# Editing a minibinder against a Pre-C2HC domain-containing protein

The target was a Pre-C2HC domain-containing protein from *Araneus ventricosus*.

Target sequence: MPGKRHPSIILYDLPNTITDQEVQEALRTYTEDGENLRTRFKLKGRKPDTSHWVMEAPRQHFLQLKRFRKIAVNWNMFQIKEFFHVKRCQFCQAFSHTRQNCKYTVPNCGICADRHSTSYCRSNFQLCINCEESNRNSGTNHNIRHRATDLSCPCYKKEIKAYKKTRDYL

Starting minibinder: QSVEEFMELFMRLMSKNKNPYFFYYIANLFMRMGQFYARRARAARSKGSSRKKRSRRLKAIARRLYAMFRRLIKRYRQ

The predicted pose of the binder on its target:
């Protein structure tokens, strides 16, 4: 598809001692043409001294890598998934901007949708502010009983679908 | 060595197999075996000089199993 960008993959929790050469050599086991995949950026890993690697995956590499849930680098298996670059404001939970560009002065909790920081939430009650606003403002009928961060959130899935339309999978 | 010979015979016998997920599952088995021998090689190394020969042998076995894992993955991706 002309004008579309390549999809991305993410490798989770690679030790910071692993080099780009080691990752590229490992990926050659899983892809046929042997060309290197460009690293877009890295994120702090979930484990100490690790990073997540977000890498560009041209469509044929993406199709080959998508078949695997984990890949081997040296003697360790690391989780691999498609990376969806969907941004969510950490202050108000909106998908339209990031925290840096948020114009609100009072936060929306990502757990219960009340007016407090998510880190201070003591509620056992879950309510997604994004799905509630969608139902109110756009006439949708989403179940609102989930966290704004939930991967099954209908509003998040809509953003995933929009992201996918910008990518060349073929 | 006997692992490599087994793998070569296994690859020949399975050359007509049309289930690509079978190769993937077997590859993961060899990866887990390789990890097992790599851990034991590290443990033998830490027990002193009398265990250095055993540690080298265990490491060689682990490397062969990893090579077989890679070979199976390359076949599966086809």
């Amino acid at each position: 598809m002309p004008g579309k960008r390549h999809p991305s993959i993410i490798l989770y929790d690679l030790p910071n001692t692993i080099t780009d050469q080691e990752v590229q050599e490992a990926l050659r086991t899983y892809t046929e043409d042997g060309e290197n995949l460009r690293t877009r950026f890295k994120l702090k890993g979930r484990k100490p001294d690790t990073s997540h690697w977000v890498m560009e995956a041209p469509r044929q590499h993406f199709l080959q890598l998508k078949r695997f849930r984990k890949i081997a680098v040296n003697w360790n298996m690391f989780q691999i998934k498609e990376f969806f670059h969907v941004k969510r404001c950490q202050f108000c939970q909106a998908f339209s901007h990031t925290r840096q560009n948020c114009k609100y002065t009072v936060p929306n909790c990502g757990i219960c949708a009340d007016r407090h920081s998510t880190s201070y939430c003591r509620s056992n009650f879950q309510l997604c502010i994004n799905c509630e606003e969608s139902n109110r403002n756009s006439g949708t009928n989403h179940n609102i009983r989930h966290r704004a961060t939930d991967l099954s959130c209908p509003c998040y899935k809509k953003e995933i679908k929009a992201y996918k339309k910008t990518r060349d999978y073929l | 060595q006997s692992v490599e010979e087994f793998m070569e015979l296994f690859m020949r016998l399975m050359s007509k197999n049309k289930n690509p997920y079978f190769f993937y599952y077997i590859a993961n088995l060899f990866m887990r075996m390789g990890q097992f021998y790599a851990r034991r090689a590290r443990a033998a190394r830490s027990k002193g000089s009398s265990r250095k020969k055993r540690s080298r042998r265990l490491k060689a076995i682990a490397r062969r199993l990893y090579a077989m894992f890679r070979r199976l993955i390359k076949r599966y991706r086809q």

All structures and binding effects were computed rather than measured.

## R70L/I73T

R70L/I73T lowered predicted affinity. In the binder's third helix, Arg70 had rested on target Thr29, and Ile73 on Thr29, Tyr30 and Phe68. The candidate could not be placed reliably. Smaller, more polar threonine may have covered that aromatic patch poorly, though either edit could have been responsible.

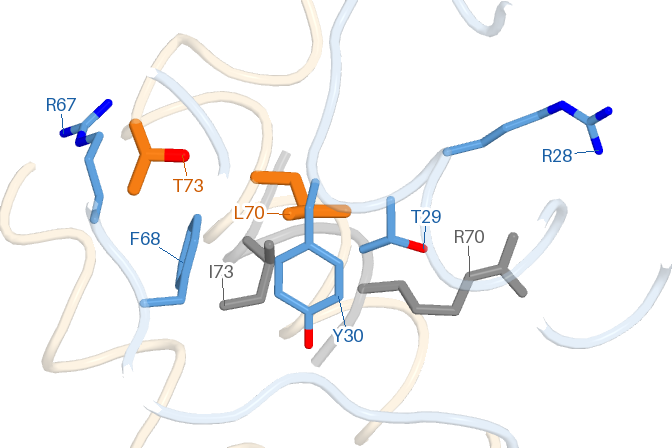
R70L/I73T overlaid on the earlier pose near target Thr29, Tyr30 and Phe68, with old side chains gray, new ones orange and target residues blue. The close-ups each come from a single predicted structure, whose polar contacts are dashed; the text follows the consensus of the predictions, so the two can differ.

## Y76W/R77D

Y76W/R77D was predicted to be damaging. Near the binder's C-terminus, Tyr76 had leaned on target Phe68, while Arg77 hydrogen-bonded to the backbone of target Arg28, Thr29 and Thr31. No dependable pose emerged. Aspartate could not donate those bonds and might have been repelled by target Glu32; tryptophan also added bulk.

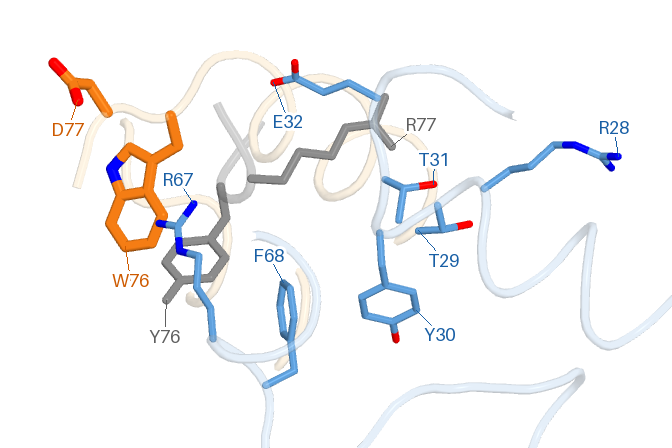
Y76W/R77D overlaid on the earlier pose, with target Tyr30, Glu32 and Phe68.

## R70S/K74S

Computed binding went down with R70S/K74S. Binder Arg70 and Lys74, a helical turn apart, had both lain against target Thr29. The new arrangement was uncertain, but two serines presumably offered too little reach and removed positive charge near an acidic target loop.

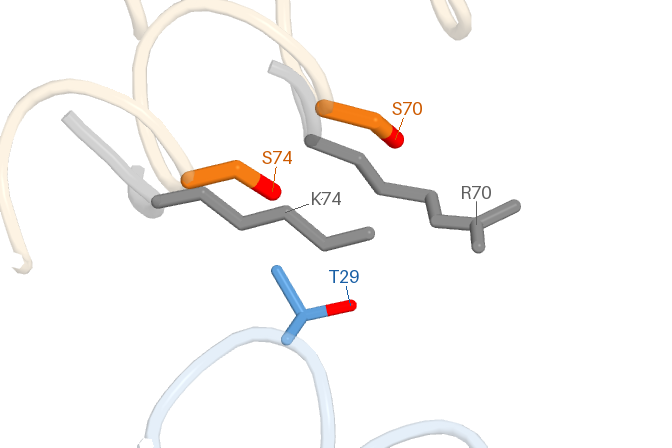
R70S/K74S overlaid on the earlier pose beside target Thr29.

## R77Y

R77Y gave a predicted loss, with no trustworthy pose. A rigid ring could hardly have reproduced binder Arg77's backbone hydrogen bonds, and may have fitted awkwardly beside target Tyr30.

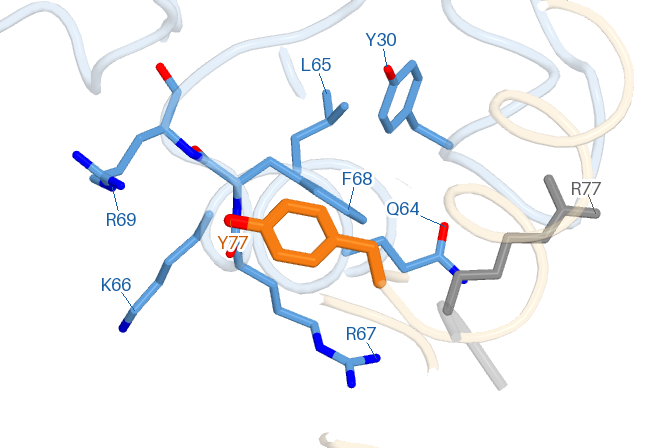
R77Y overlaid on the earlier pose, with target Tyr30, Arg67 and Phe68.

## R63Y

Predicted affinity fell with R63Y. Arg63, in the binder's third helix, had only grazed target Trp75, and the candidate's placement was unresolved. So marginal a contact did not explain the result.

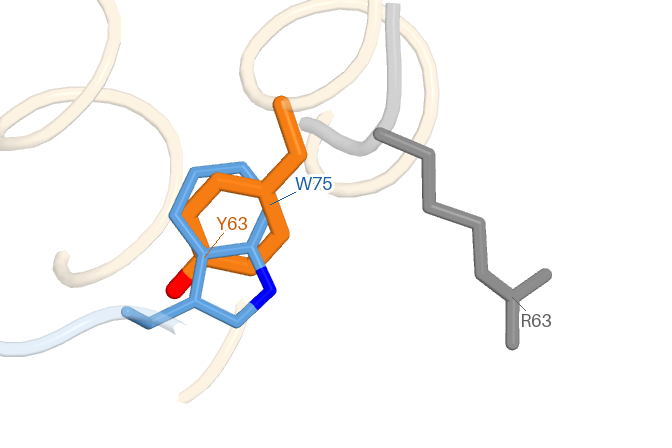
R63Y overlaid on the earlier pose near target Trp75.

## Y76R

Y76R was predicted to be deleterious. Binder Tyr76 had covered target Phe68 and made a main-chain hydrogen bond to target Arg67. The model settled on no clear pose; a charged side chain probably suited neither the aromatic ring nor the neighboring arginine.

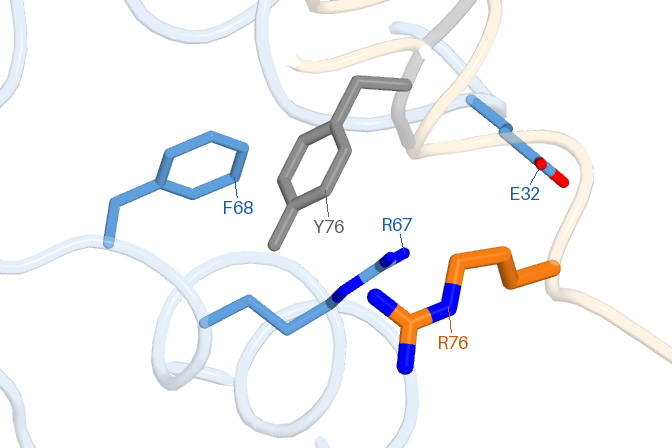
Y76R overlaid on the earlier pose, with target Glu32, Arg67 and Phe68.

## M31A/R63M

With M31A/R63M, computed binding went down. Met31, in the binder's second helix, had nestled against target Trp75 and Met77, whereas binder Arg63 was peripheral. Alanine plausibly left a hydrophobic gap, but the pose was unreliable and the edits were not separated.

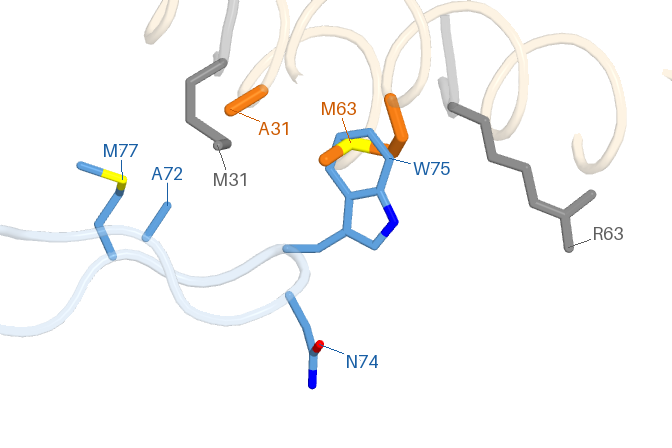
M31A/R63M overlaid on the earlier pose, with target Trp75 and Met77.

## K74E

K74E brought a predicted loss. Binder Lys74 had touched target Thr29, and the glutamate version lacked a convincing pose. Reversing the charge near target Glu32 and Asp33 likely introduced repulsion.

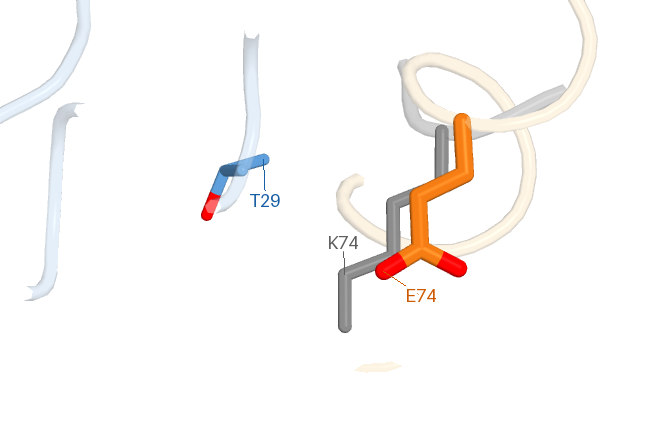
K74E beside target Thr29.

## Q35H

Q35H was predicted to be damaging. From the binder's second helix, Gln35 had hydrogen-bonded to the backbone of target Trp75. The candidate's position remained doubtful, and a shorter, stiffer histidine may have missed that bond. The starting design was still the running best.

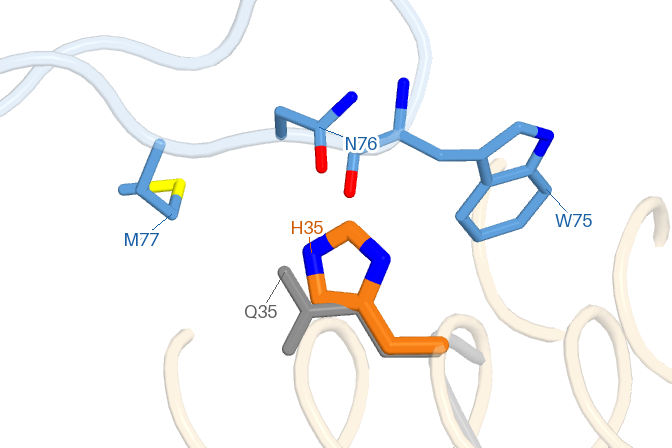
Q35H overlaid on the earlier pose, with target Trp75, Asn76 and Met77.

## A27Q/R77L

Predicted affinity rose sharply with A27Q/R77L, which became the running best. Binder Ala27, in the second helix, had made no lasting contact, and Gln27 merely brushed target Tyr30 and Met77. Binder Leu77 gave up arginine's side-chain hydrogen bonds but lay against target Tyr30, Arg67 and Phe68, keeping the main-chain bond to Arg67.

Elsewhere, binder Phe23 reached target Phe68 and binder Met31 added target Ala72 and Asn76, while binder Ala62 drew back from target Trp75. A compact, nonpolar leucine may have fitted the aromatic patch better than arginine, tyrosine or aspartate, although its contribution was not isolated from Gln27's.

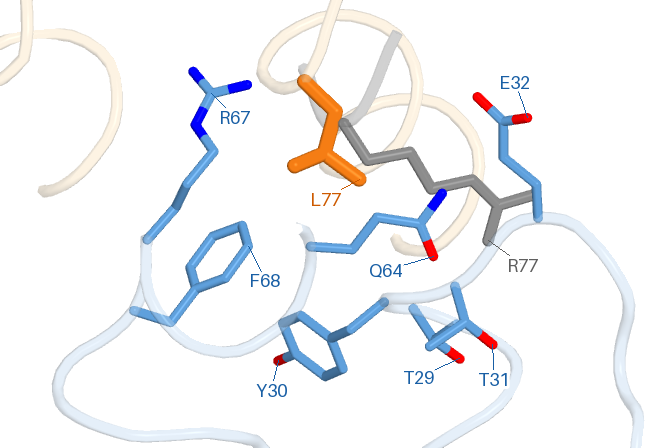
R77L among target Tyr30, Gln64, Arg67 and Phe68.

## F23V

F23V was predicted to be neutral and was not carried forward. In the binder's second helix, Val23 lost phenylalanine's contact with target Phe68, while binder Gln27 gained a hydrogen bond to target Tyr30 and packing against Met77. Either the ring was dispensable or those gains offset it.

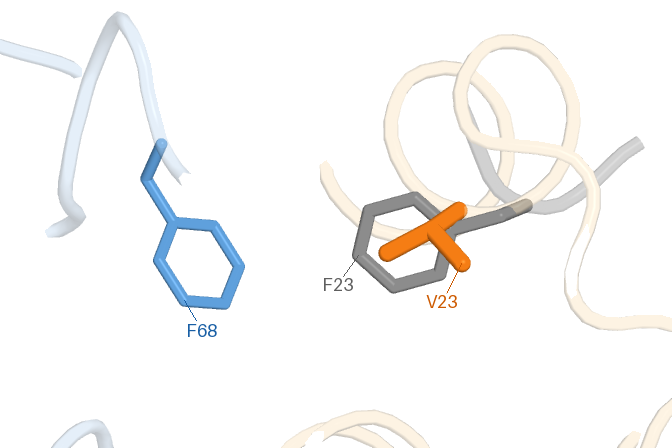
F23V near target Phe68.

## Y66L/R70H

Y66L/R70H reduced predicted affinity. In the binder's third helix, Leu66 still met target Trp75, as tyrosine had, and His70 stayed on target Thr29 and added a hydrogen bond to it. The contacts thus offered no clear explanation, though losing aromatic surface or positive charge might have mattered.

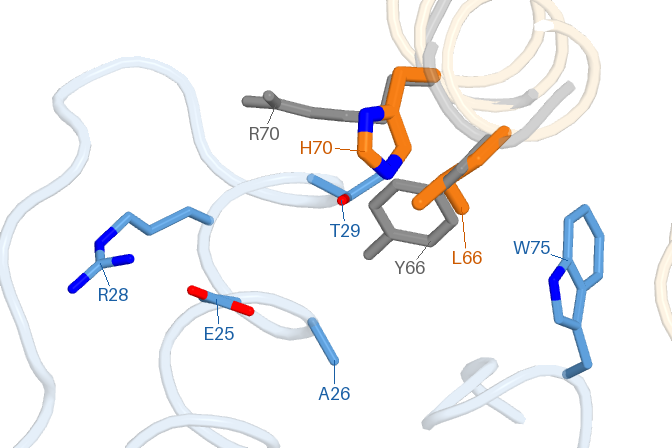
Y66L/R70H with target Thr29 and Trp75.

## Y76V

Y76V was predicted to be advantageous and joined the running best. Binder Val76 preserved both the main-chain bond to target Arg67 and the packing on Phe68. Binder Gln27 settled against target Met77, while binder Phe23, Met31 and Leu77 lost packing on target Phe68, Asn76 and Arg67, respectively. The contacts did not account for the gain, but alongside the tryptophan and arginine candidates it suggested a preference for a small hydrophobic side chain.

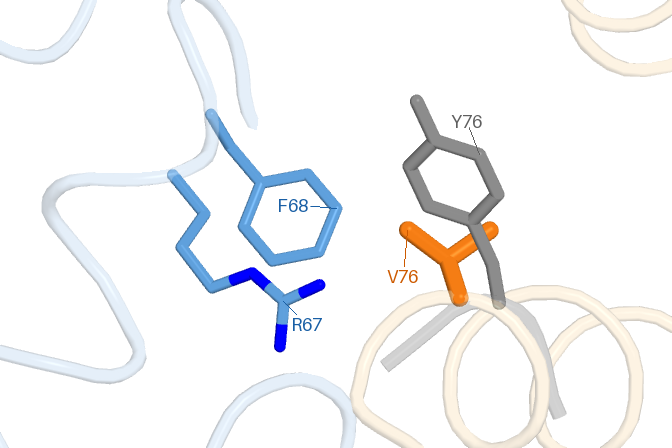
Y76V beside target Arg67 and Phe68.

## P20R

Computed binding dropped steeply with P20R. Neither proline nor arginine at this position, early in the binder's second helix, engaged the target consistently. Any effect was probably indirect, perhaps because proline helped define the start of the helix.

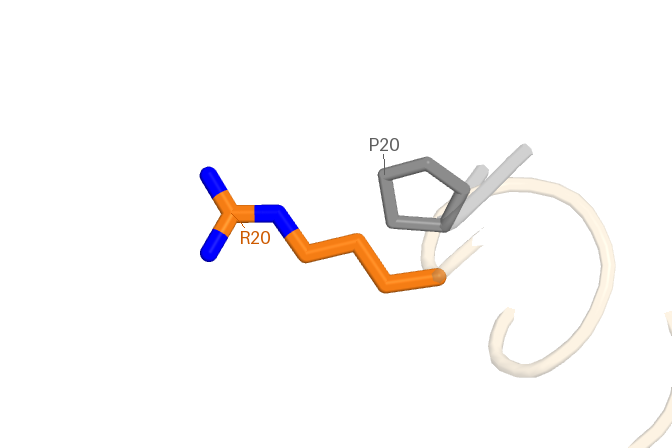
P20R, with no target residue close enough to be drawn.

## A62N/K74R

A62N/K74R produced a predicted gain and became the running best. In the binder's third helix, Ala62 had only skimmed target Trp75, whereas Asn62 packed against it and hydrogen-bonded to it. Binder Lys74 had by then been bonding to the backbone of target Arg28, Thr29 and Thr31; Arg74 instead lay along target Glu32 and formed a salt bridge with Asp33.

Binder Arg70 also paired with that aspartate, binder Phe69 reached target Trp75, and binder Leu77 met target Glu32. Charge complementarity would fit the earlier serine and glutamate results at position 74, but neither new edit could be credited alone.

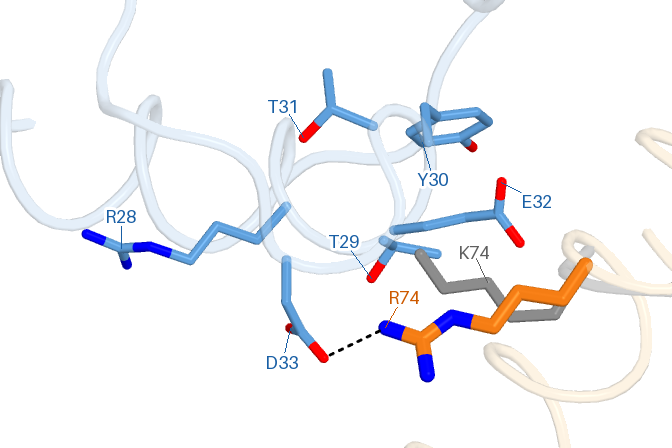
K74R with target Thr29, Glu32 and Asp33.

## P20R/M31A

P20R/M31A was predicted to be deleterious and was not kept. Binder Arg20 again had no stable partner. Binder Ala31 retained target Met77 but lost methionine's contacts with Ala72 and Trp75, and binder Asn62 stopped packing on Trp75. New contacts from binder Phe23, Tyr24 and Phe69 evidently did not compensate. Since P20R alone had already caused a large predicted loss, alanine's share remained unclear.

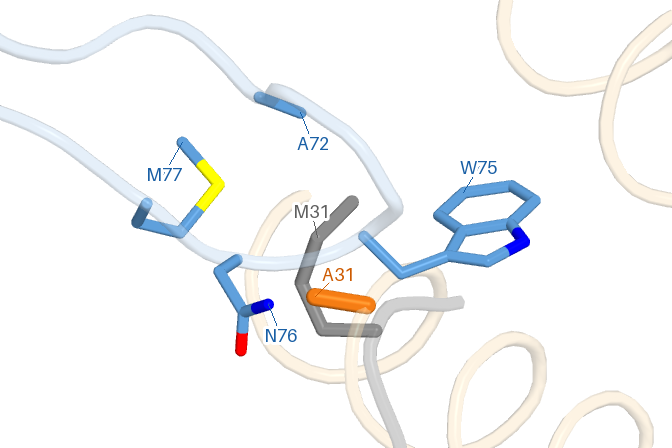
M31A with target Ala72, Trp75 and Met77.

## The resulting design

The overall best carried A27Q/A62N/K74R/Y76V/R77L. Its predicted binding was far stronger than the starting design's, and its interface was modelled with confidence.

Final sequence: QSVEEFMELFMRLMSKNKNPYFFYYIQNLFMRMGQFYARRARAARSKGSSRKKRSRRLKAINRRLYAMFRRLIRRVLQ

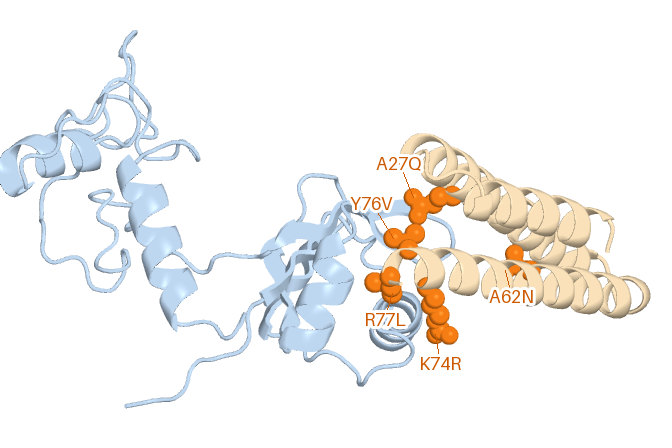
The final complex, with the target pale blue, the binder pale orange and side chains that differ from the start as orange spheres.

## What the predictions favored

The predictions favored nonpolar cover over two target patches. Around target Trp75, Ala72 and Met77, binder Phe30, Met31, Leu65, Tyr66 and Phe69 supplied hydrophobic surface. Gln27 lay against that methionine, and the amides of Gln35 and Asn62 added hydrogen bonds. Around target Tyr30 and Phe68, the preferred binder side chains were aliphatic: Ile73, Val76 and Leu77, with Val76 also bonding through its main chain to target Arg67. Beside target Thr29, Glu32 and Asp33, long positive side chains were favored at binder positions 70 and 74, both ending as arginines paired with Asp33.

The single edits to avoid in the binder, by these predictions, were P20R above all, along with Q35H, R63Y, K74E, Y76R and R77Y. Shortening binder Met31, Tyr66, Arg70 or Ile73 also accompanied predicted losses, though only in paired edits, so that evidence was weaker.